# Fitting a minibinder to a bacterial DUF1569 domain

The site on this bacterial DUF1569 domain-containing protein poses a mixed chemical problem: prolines, aliphatic side chains and aromatic rings lie alongside histidines and charged groups. A binder has to cover the greasy surface without burying polar atoms that lack partners. The starting design was a 63-residue minibinder with three helices. All structures and outcomes here were computational predictions, not experimental measurements.

Target sequence: MPTIFDPAARAGLMTRVGALAPEAPRRWGRMDAPLMLAHLTEALRMATGDLPIAPRGGPLSWPPVRHAIIHWLPFPKGAPTAPELLSRAAVDFDVERRQLAGLLERVAAPAHTFGAHPAFGTLSREDWGVLIYRHMDNHLRQFSA

Starting binder: SEKDEIEAFLEYIQTPEGSREFYEGFYIMDGNFDDIDFDEDFDVEEFTREFIEEFLREFKKHQ

Predicted starting complex, target first:
């Protein structure tokens, strides 16, 4: 399973981001490509600690379940998107791409330490690396990228 | 035991409250951190059932 701590995996993700056009058609879901990039940067700001999100607890935080979700199970395609997310103001696509690249390097830095995940709770560094990769990979595939 | 805990988990997420908490976890995992009301048209029970089928399939592979 690829992880963002592999420099080749990060470079691959960023090549795919760089090839993405703002008008790229989506294969599923309701976000357009600029909104998807803003969504990825927000998730990375949570992972860097720039966006503090309180842990909620709940059934995903249980270790066997979170392990299966992070490492074994396909990410669901049919999860609904909040109406508020769909109505967000226009996003500068090139700005979001640059911010995404910087945030990805920050979370991958050897000195970075992760806090708790809001849904999963405390994760190992290995789990964080796989989770971030798979989240980005899933949304890029949403746009055939 | 872990088996008993897995069975309790699977029972909980099939209740109306448990399935909504379960779905909310995936919403948060996807990077959606604002509170929202559930879409009345989204079939949370079907989502949960599909997860259970896939989870049990994968769990058998890793025993």
């Amino acid at each position: 399973m690829p992880t963002i701590f592999d420099p080749a995996a990060r470079a691959g993700l960023m090549t795919r981001v760089g090839a993405l056009a703002p008008e790229a058609p989506r294969r599923w879901g309701r976000m357009d490509a600029p909104l998807m990039l803003a969504h990825l940067t927000e998730a990375l700001r949570m992972a860097t600690g720039d966006l503090p999100i309180a842990p909620r607890g709940g059934p995903l935080s249980w270790p066997p379940v979170r392990h299966a979700i992070i490492h074994w199970l396909p990410f669901p395609k049919g999860a609904p998107t909040a109406p508020e997310l769909l109505s967000r103001a226009a996003v500068d696509f090139d700005v979001e791409r640059r911010q995404l690249a910087g945030l990805l390097e920050r979370v991958a830095a050897p000195a970075h330490t992760f806090g708790a995940h809001p849904a999963f709770g405390t994760l190992s560094r290995e789990d964080w690396g796989v989770l971030i990769y798979r989240h980005m990979d899933n949304h890029l595939r949403q746009f055939s990228a | 035991s872990e088996k008993d805990e897995i069975e309790a988990f699977l029972e909980y997420i099939q209740t109306p409250e448990g399935s909504r908490e379960f779905y909310e976890g995936f919403y948060i995992m996807d990077g959606n951190f604002d509170d929202i009301d559930f879409d009345e048209d989204f079939d949370v029970e079907e989502f949960t059932r599909e997860f259970i089928e896939e989870f049990l399939r994968e769990f058998k592979k890793h025993q």

Each variant was built on and compared with the template, the best design up to that point. Substitutions were always in the binder, and the residues they touched belong to the target.

## 1. Positions 33 and 51

Valine was put in place of both Phe33 and Phe51. The first, in a loop, had sat against target Glu42, Ala43, Met46, Leu51, Ile53 and Pro118; the second, in helix 3, against Ile69 and Leu73. The variant ranked far lower and could not be placed reliably on the target. Valine probably lacked the reach to fill one or both spaces.

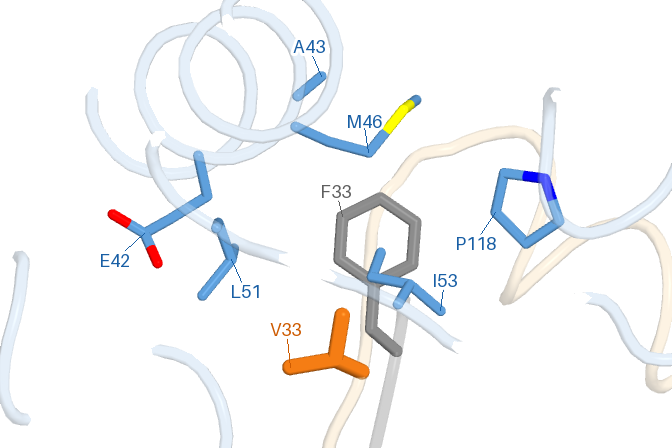
Valine in place of Phe33 near target Met46, Leu51 and Ile53, with the old side chain gray, the new one orange and target residues blue. Each close-up shows one of several predicted models, with close polar atoms joined by dashes; the discussion ignores those that don't recur across predictions.

## 2. Positions 21, 27, 30 and 42

This variant had valine in place of Glu21, isoleucine in place of Tyr27, threonine in place of Asp30 and methionine in place of Phe42. Glu21 had touched target Pro59, Tyr27 had met Ala82, and Phe42 had grazed Gly78. Asp30 had hydrogen-bonded to His135 and His139 through its side chain, and to His39 and His135 through its backbone. Predicted affinity decreased. Ile27 moved to target Pro80, while Thr30 kept only the backbone bonds, suggesting that the missing carboxylate was part of the cost.

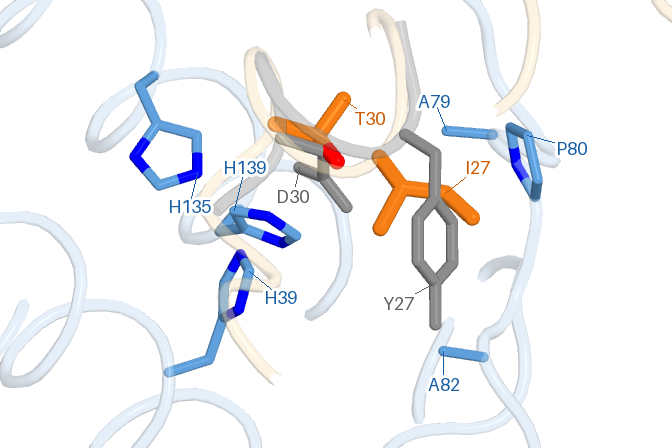
Threonine in place of Asp30 and isoleucine in place of Tyr27, with target His39, Pro80, His135 and His139.

## 3. Positions 30, 33, 34 and 58

Tyrosine went in place of Asp30 and Asp34, and tryptophan in place of Phe33 and Glu58. Besides Asp30's histidine bonds and Phe33's pocket, this involved Glu58's contact with target Trp72 and Leu73; Asp34 had no regular partner. The ranking fell steeply, and no dependable complex emerged. Crowding at positions 30 and 33 was a plausible cause.

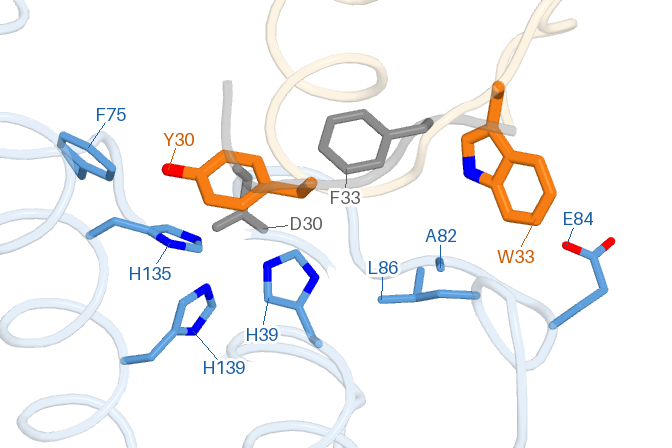
Tryptophan in place of Phe33 and tyrosine in place of Asp30, with target His39, His135 and His139.

## 4. Positions 26 and 29

Helix 2 received asparagine in place of Phe26, which had covered target Leu60, Ile69 and Pro76, and leucine in place of Met29, which had met Phe75 and Phe120. Predicted affinity decreased sharply, and the binding position became uncertain. A small amide would suit that nonpolar patch poorly, though the leucine may also have contributed.

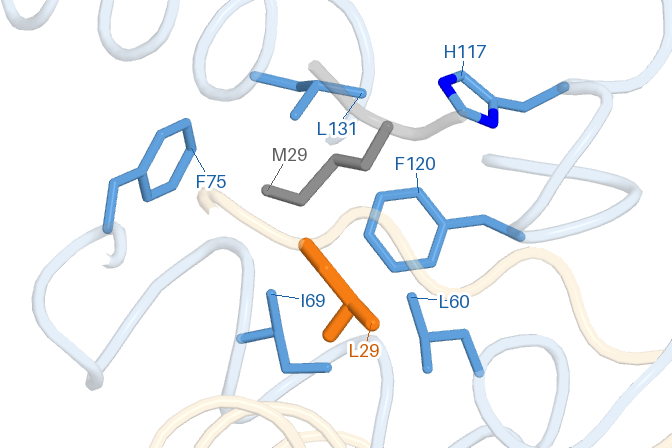
Leucine in place of Met29 near target Phe75 and Phe120, with the variant overlaid on the earlier design's pose.

## 5. Positions 22 and 27

Leucine was tried in place of Phe22, which had rested on target Pro59 and Leu60, and in place of Tyr27, which had rested on Ala82. The variant ranked higher and became the template. Leu22 only grazed the same partners, and Leu27 grazed Pro80. The lighter contacts did not explain the gain, although smaller side chains may have let helix 2 settle better.

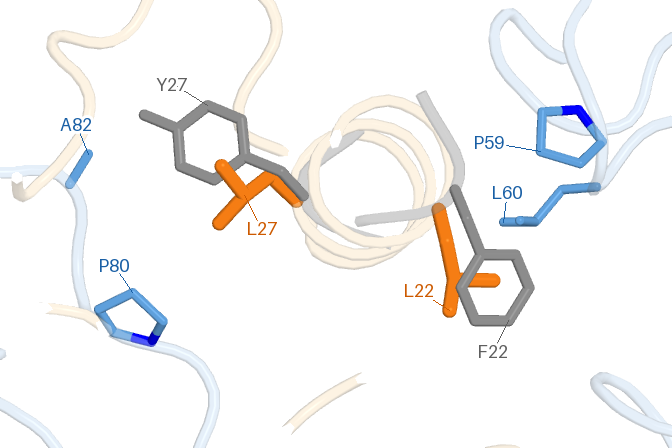
Leucine in place of Tyr27 and Phe22, with target Pro59, Leu60, Pro80 and Ala82.

## 6. Positions 30, 55, 59 and 62

The substitutions were tyrosine in place of Asp30, leucine in place of Phe55, tyrosine in place of Phe59 and glutamate in place of His62. Asp30 had held the target histidines, Phe55 had touched Ala68 and Leu73, and the last two had met Trp72. This variant ranked much lower, with no trustworthy pose. Tyr30 was again a suspect, being bulky and unable to supply a carboxylate.

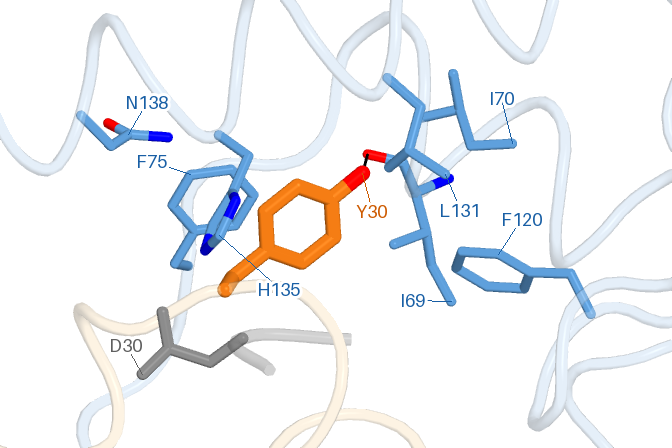
Tyrosine in place of Asp30, with target Phe75, Phe120, Leu131 and His135.

## 7. Positions 6, 24, 27 and 54

Here leucine stood in place of Ile6, lysine in place of Glu24, methionine in place of Leu27 and asparagine in place of Glu54. Ile6 and Glu54 had packed against target Pro64 and Pro74, respectively, while Glu24 had brushed Arg56 and Leu27 had skimmed Pro80. Predicted affinity increased, and all four were carried forward. Leu6 now met target Trp62, and Lys24 lay against Arg56 despite their like charges. Binder Glu21 gained a salt bridge to that arginine and Tyr12 reached Pro59, so the benefit may have been partly indirect.

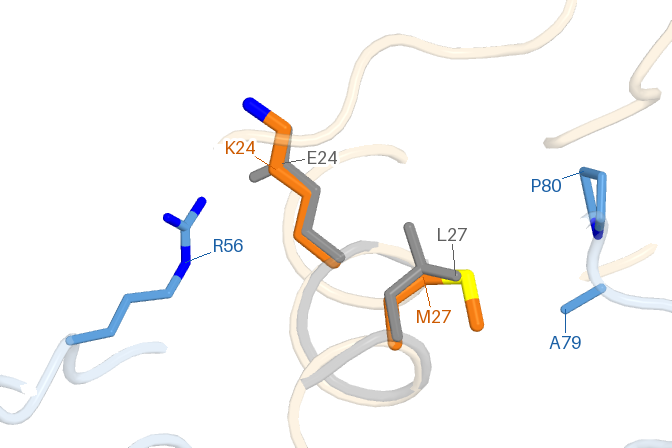
Methionine in place of Leu27 and lysine in place of Glu24, with target Arg56, Ala79 and Pro80.

## 8. Positions 32 and 47

Aspartate went into the loop in place of Asn32, a light contact for target His39 and Leu85, with tyrosine in place of Phe47, which had lain on Pro76. The result ranked far below the template. Tyr47 still met Pro76, but Asp32 had no lasting partner and the binder shifted. Either the new charge or the hydroxyl could have displaced it.

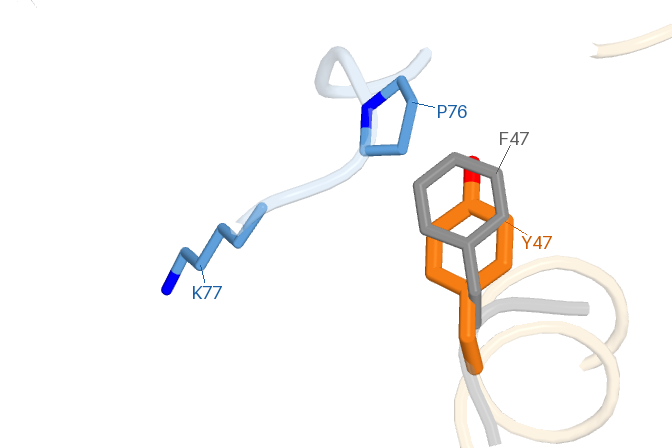
Tyrosine in place of Phe47 near target Pro76 and Lys77, with the old binder overlaid on the new pose.

## 9. Positions 5, 22, 42 and 58

This variant carried arginine in place of Glu5 and Glu58, phenylalanine in place of Leu22 and tyrosine in place of Phe42. Glu5 had touched target Trp62, Glu58 had met Trp72 and Leu73, Leu22 had grazed Pro59 and Leu60, and Phe42 had lain on Pro80. Predicted affinity decreased greatly. Most contacts survived and Arg58 even hydrogen-bonded to the Trp72 backbone, leaving the loss largely unexplained.

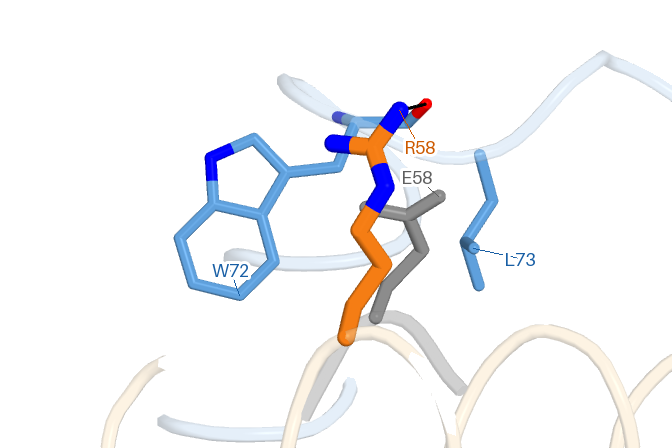
Arginine in place of Glu58, with target Trp72 and Leu73.

## 10. Positions 42 and 51

Glutamate in place of Phe42, which had met target Pro80, was paired with leucine in place of Phe51, which had met Ile69 and Leu73. The pair ranked far lower. Glu42 of the binder made no stable contact, and its Leu51 touched Pro76 instead. Giving up those nonpolar contacts probably accounted for the drop.

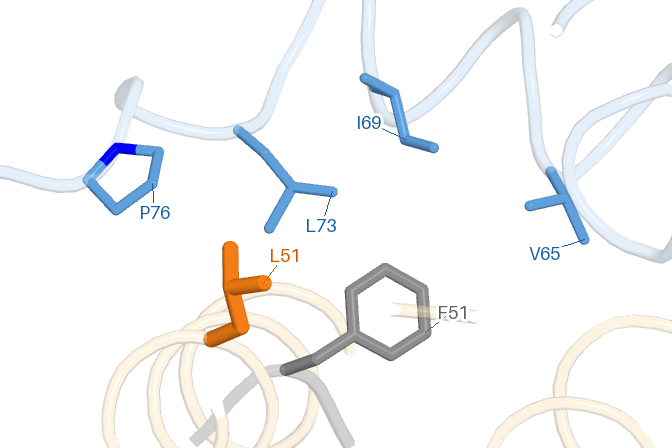
Leucine in place of Phe51, with target Ile69, Leu73 and Pro76.

## 11. Positions 2, 30, 35 and 51

Glycine was used in place of Glu2, asparagine in place of Asp30 and Asp35, and valine in place of Phe51. Glu2 had skimmed target Trp62 and Pro64, Asp35 had no steady partner, Asp30 had bonded to the histidines, and Phe51 had covered Ile69 and Leu73. Predicted affinity decreased. Val51 moved to target Pro76, and Asn30 kept only the backbone bond to His39. Since asparagine nearly matches aspartate in size, the side-chain bonds to the histidines appeared to need the carboxylate itself.

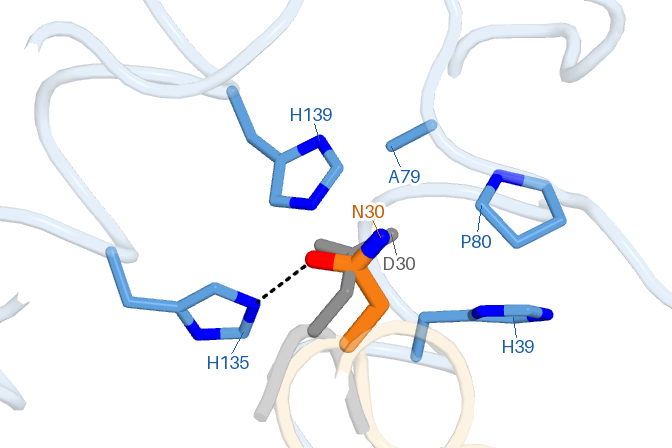
Asparagine in place of Asp30, with target His39, His135 and His139.

## 12. Positions 23 and 47

Isoleucine went in place of Tyr23, which had packed on target Ala79 and Pro80 and hydrogen-bonded to the latter's backbone. Tryptophan went in place of Phe47, over Pro76. The variant ranked lower. Both proline contacts remained, but isoleucine could not make the hydrogen bond, a possible source of the loss.

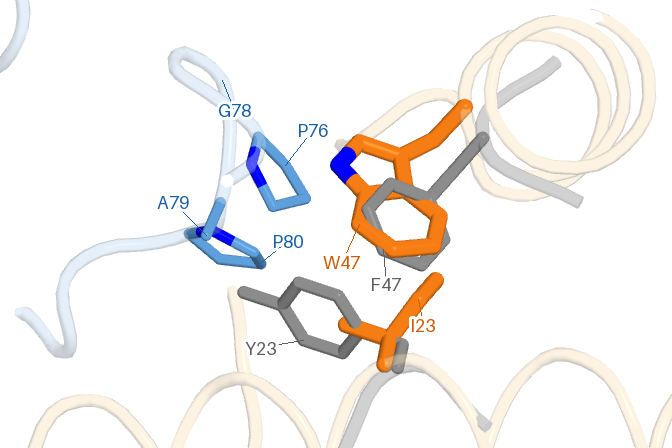
Tryptophan in place of Phe47 and isoleucine in place of Tyr23, with target Pro76, Ala79 and Pro80.

## 13. Positions 26 and 55

Tyrosine in place of Phe26, the partner of target Leu60, Ile69 and Pro76, came with glutamine in place of Phe55, then against Val65 and Ala68. A large decrease in predicted affinity followed. Tyr26 kept its neighbours, while Gln55 switched to Leu73. Both brought polar atoms to a greasy surface, where shedding water was probably costly.

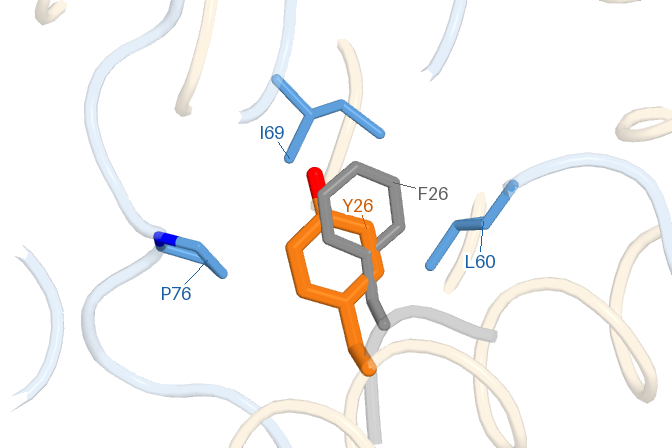
Tyrosine in place of Phe26, with target Leu60, Ile69 and Pro76.

## 14. Positions 9 and 24

The binder took methionine in place of Phe9, which had touched target Pro59, Trp62 and Val65, and alanine in place of Lys24, beside Arg56. Its rank was essentially unchanged, and the template was retained. Met9 kept Trp62 and Val65, and Ala24 touched Arg56 without repulsion. Both positions seemed tolerant, unless the effects cancelled.

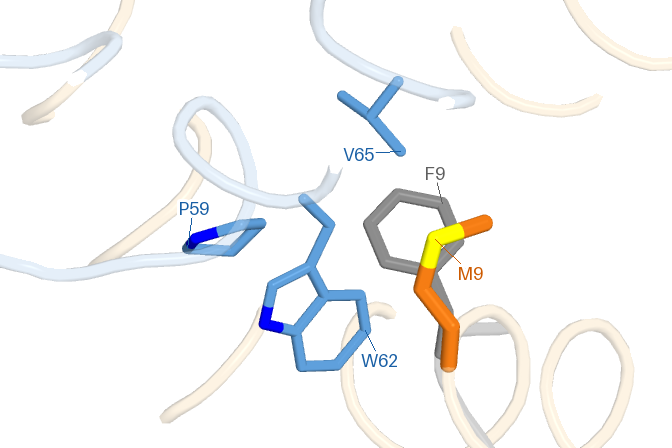
Methionine in place of Phe9, with target Pro59, Trp62 and Val65.

## 15. Positions 6 and 22

Alanine was put in place of Leu6, on target Trp62, and asparagine in place of Leu22, at the edge of Pro59 and Leu60. The variant ranked much lower. Ala6 lost touch with the target, and Asn22 set an amide beside nonpolar residues. Even these modest leucine contacts may have mattered, or the leucines may have supported the fold.

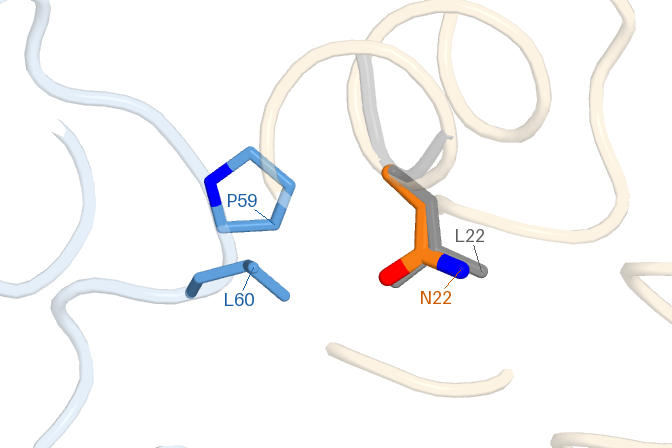
Asparagine in place of Leu22, with target Pro59 and Leu60.

## 16. Positions 34, 36, 54 and 59

This set comprised lysine in place of Asp34, glutamate in place of Ile36, glutamine in place of Asn54 and tryptophan in place of Phe59. Ile36 had packed on target Ala82. The others had made only faint contacts: Asp34 with Arg88, Asn54 with Leu73 and Pro74, and Phe59 with Pro64 and Trp72. Predicted affinity increased, making this the template. Gln54 now packed on target Pro74 and Trp59 on Pro64, and binder Glu5 hydrogen-bonded to Trp62. The longer reach along helix 3 may have outweighed placing Glu36 near the like-charged target Glu84.

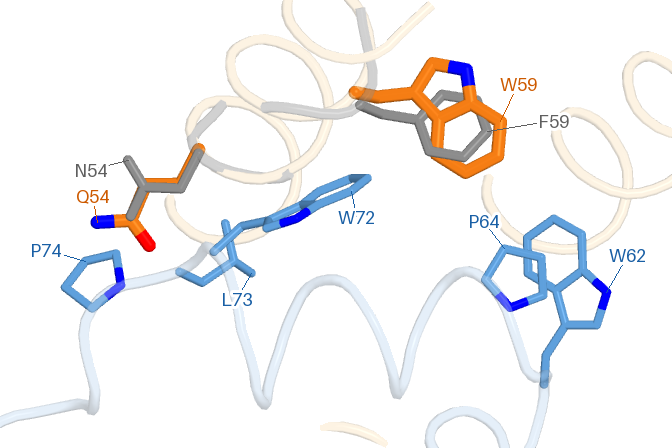
Tryptophan in place of Phe59 and glutamine in place of Asn54, with target Pro64, Trp72 and Pro74.

## 17. Positions 29 and 38

Leucine in place of Met29, then among target Ile69, Phe75, Phe120 and Leu131, accompanied tyrosine in place of Phe38, which had grazed Arg56. The ranking dropped a long way. Tyr38 made the same faint contact, while Leu29 lost Ile69. As in variant 4, branched leucine may have fitted this pocket less well than flexible methionine, though it was never tested alone.

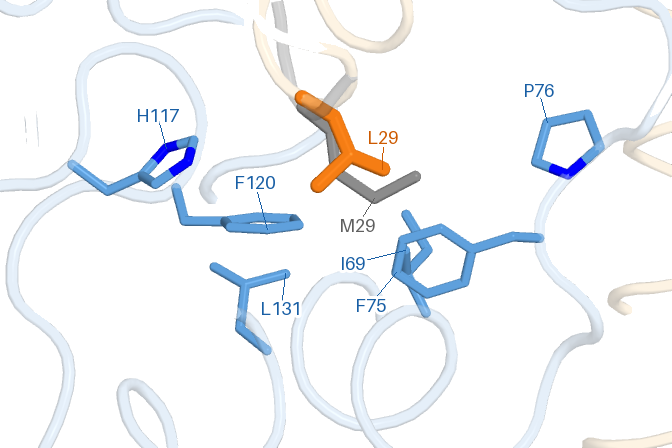
Leucine in place of Met29, with target Ile69, Phe75, Phe120 and Leu131.

## 18. Positions 12, 22, 27 and 58

Tryptophan was introduced in place of Tyr12, tyrosine in place of Leu22, phenylalanine in place of Met27 and arginine in place of Glu58. The first two had touched target Pro59, Met27 had lain on Pro80, and Glu58 had met Trp72 and Leu73. Predicted affinity decreased steeply, and the model found no convincing complex. Added bulk may have crowded the interface; an aromatic at 22 and Arg58 were also shared with variant 9.

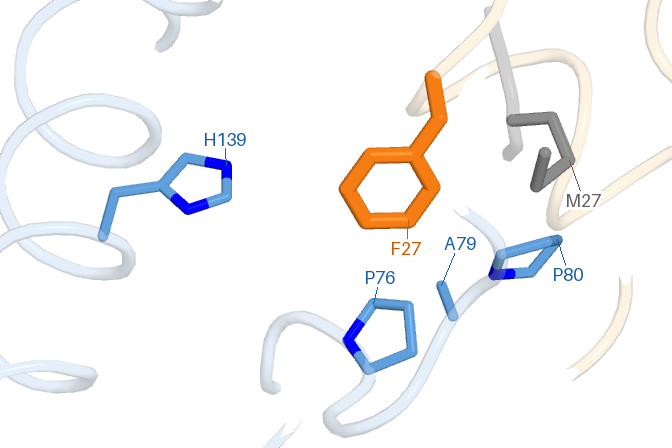
Phenylalanine in place of Met27, with target Pro76, Pro80 and His139.

## 19. Positions 5, 6, 37 and 55

This variant had histidine in place of Glu5, glutamine in place of Leu6, asparagine in place of Asp37 and alanine in place of Phe55. Glu5 and Leu6 had engaged target Trp62, Asp37 had lain near Glu84, and Phe55 had covered Val65 and Ala68. It ranked far lower. His5 moved to Pro64, Gln6 lost contact, and Ala55 touched Leu73 instead. Those losses probably exceeded any relief from neutralizing Asp37.

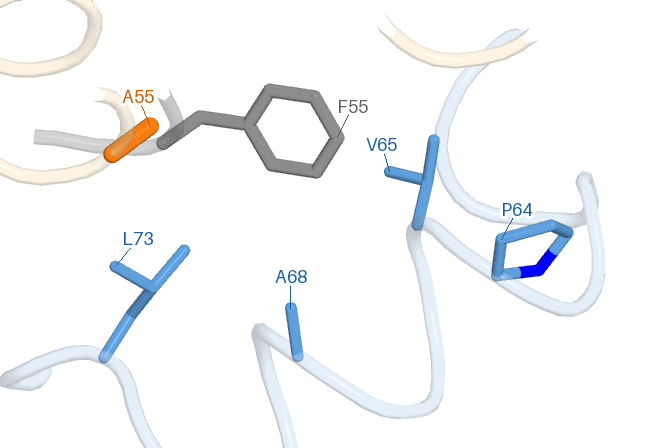
Alanine in place of Phe55, with target Val65, Ala68 and Leu73.

## What the target asks of a binder

The best design was variant 16, which accumulated the substitutions of variants 5, 7 and 16. It ranked far higher than the start, with a confidently modelled interface.

Final binder: SEKDELEAFLEYIQTPEGSRELYKGFMIMDGNFKDEDFDEDFDVEEFTREFIEQFLREWKKHQ

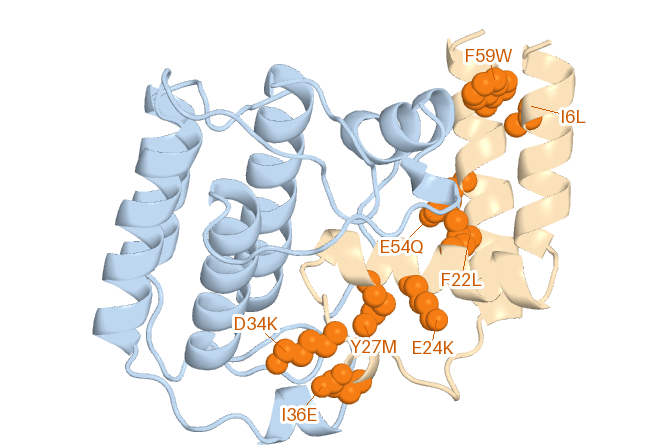
The final complex, with the target pale blue, the binder pale orange and side chains that differ from the start as orange spheres.

Because substitutions always came in groups, each preference was an inference. The predictions favored a core of binder Phe26 over target Leu60, Ile69 and Pro76, Met29 between Phe75 and Phe120, Asp30 bonded to His135 and His139, and Phe33 against Met46, Leu51 and Ile53. On helix 3, they favored phenylalanine at 47, 51 and 55 to cover the target's nonpolar stretch from Val65 to Pro76.

Around that core, the higher-ranked designs used medium-sized nonpolar side chains at binder positions 6, 22 and 27, and the best added Gln54 and Trp59 against target prolines. Positions 9 and 24 appeared more forgiving. The predictions argued against removing the carboxylate at 30, branching the side chain at 29, shrinking the phenylalanines at 26, 33, 51 and 55, or putting polar groups on the greasy patches.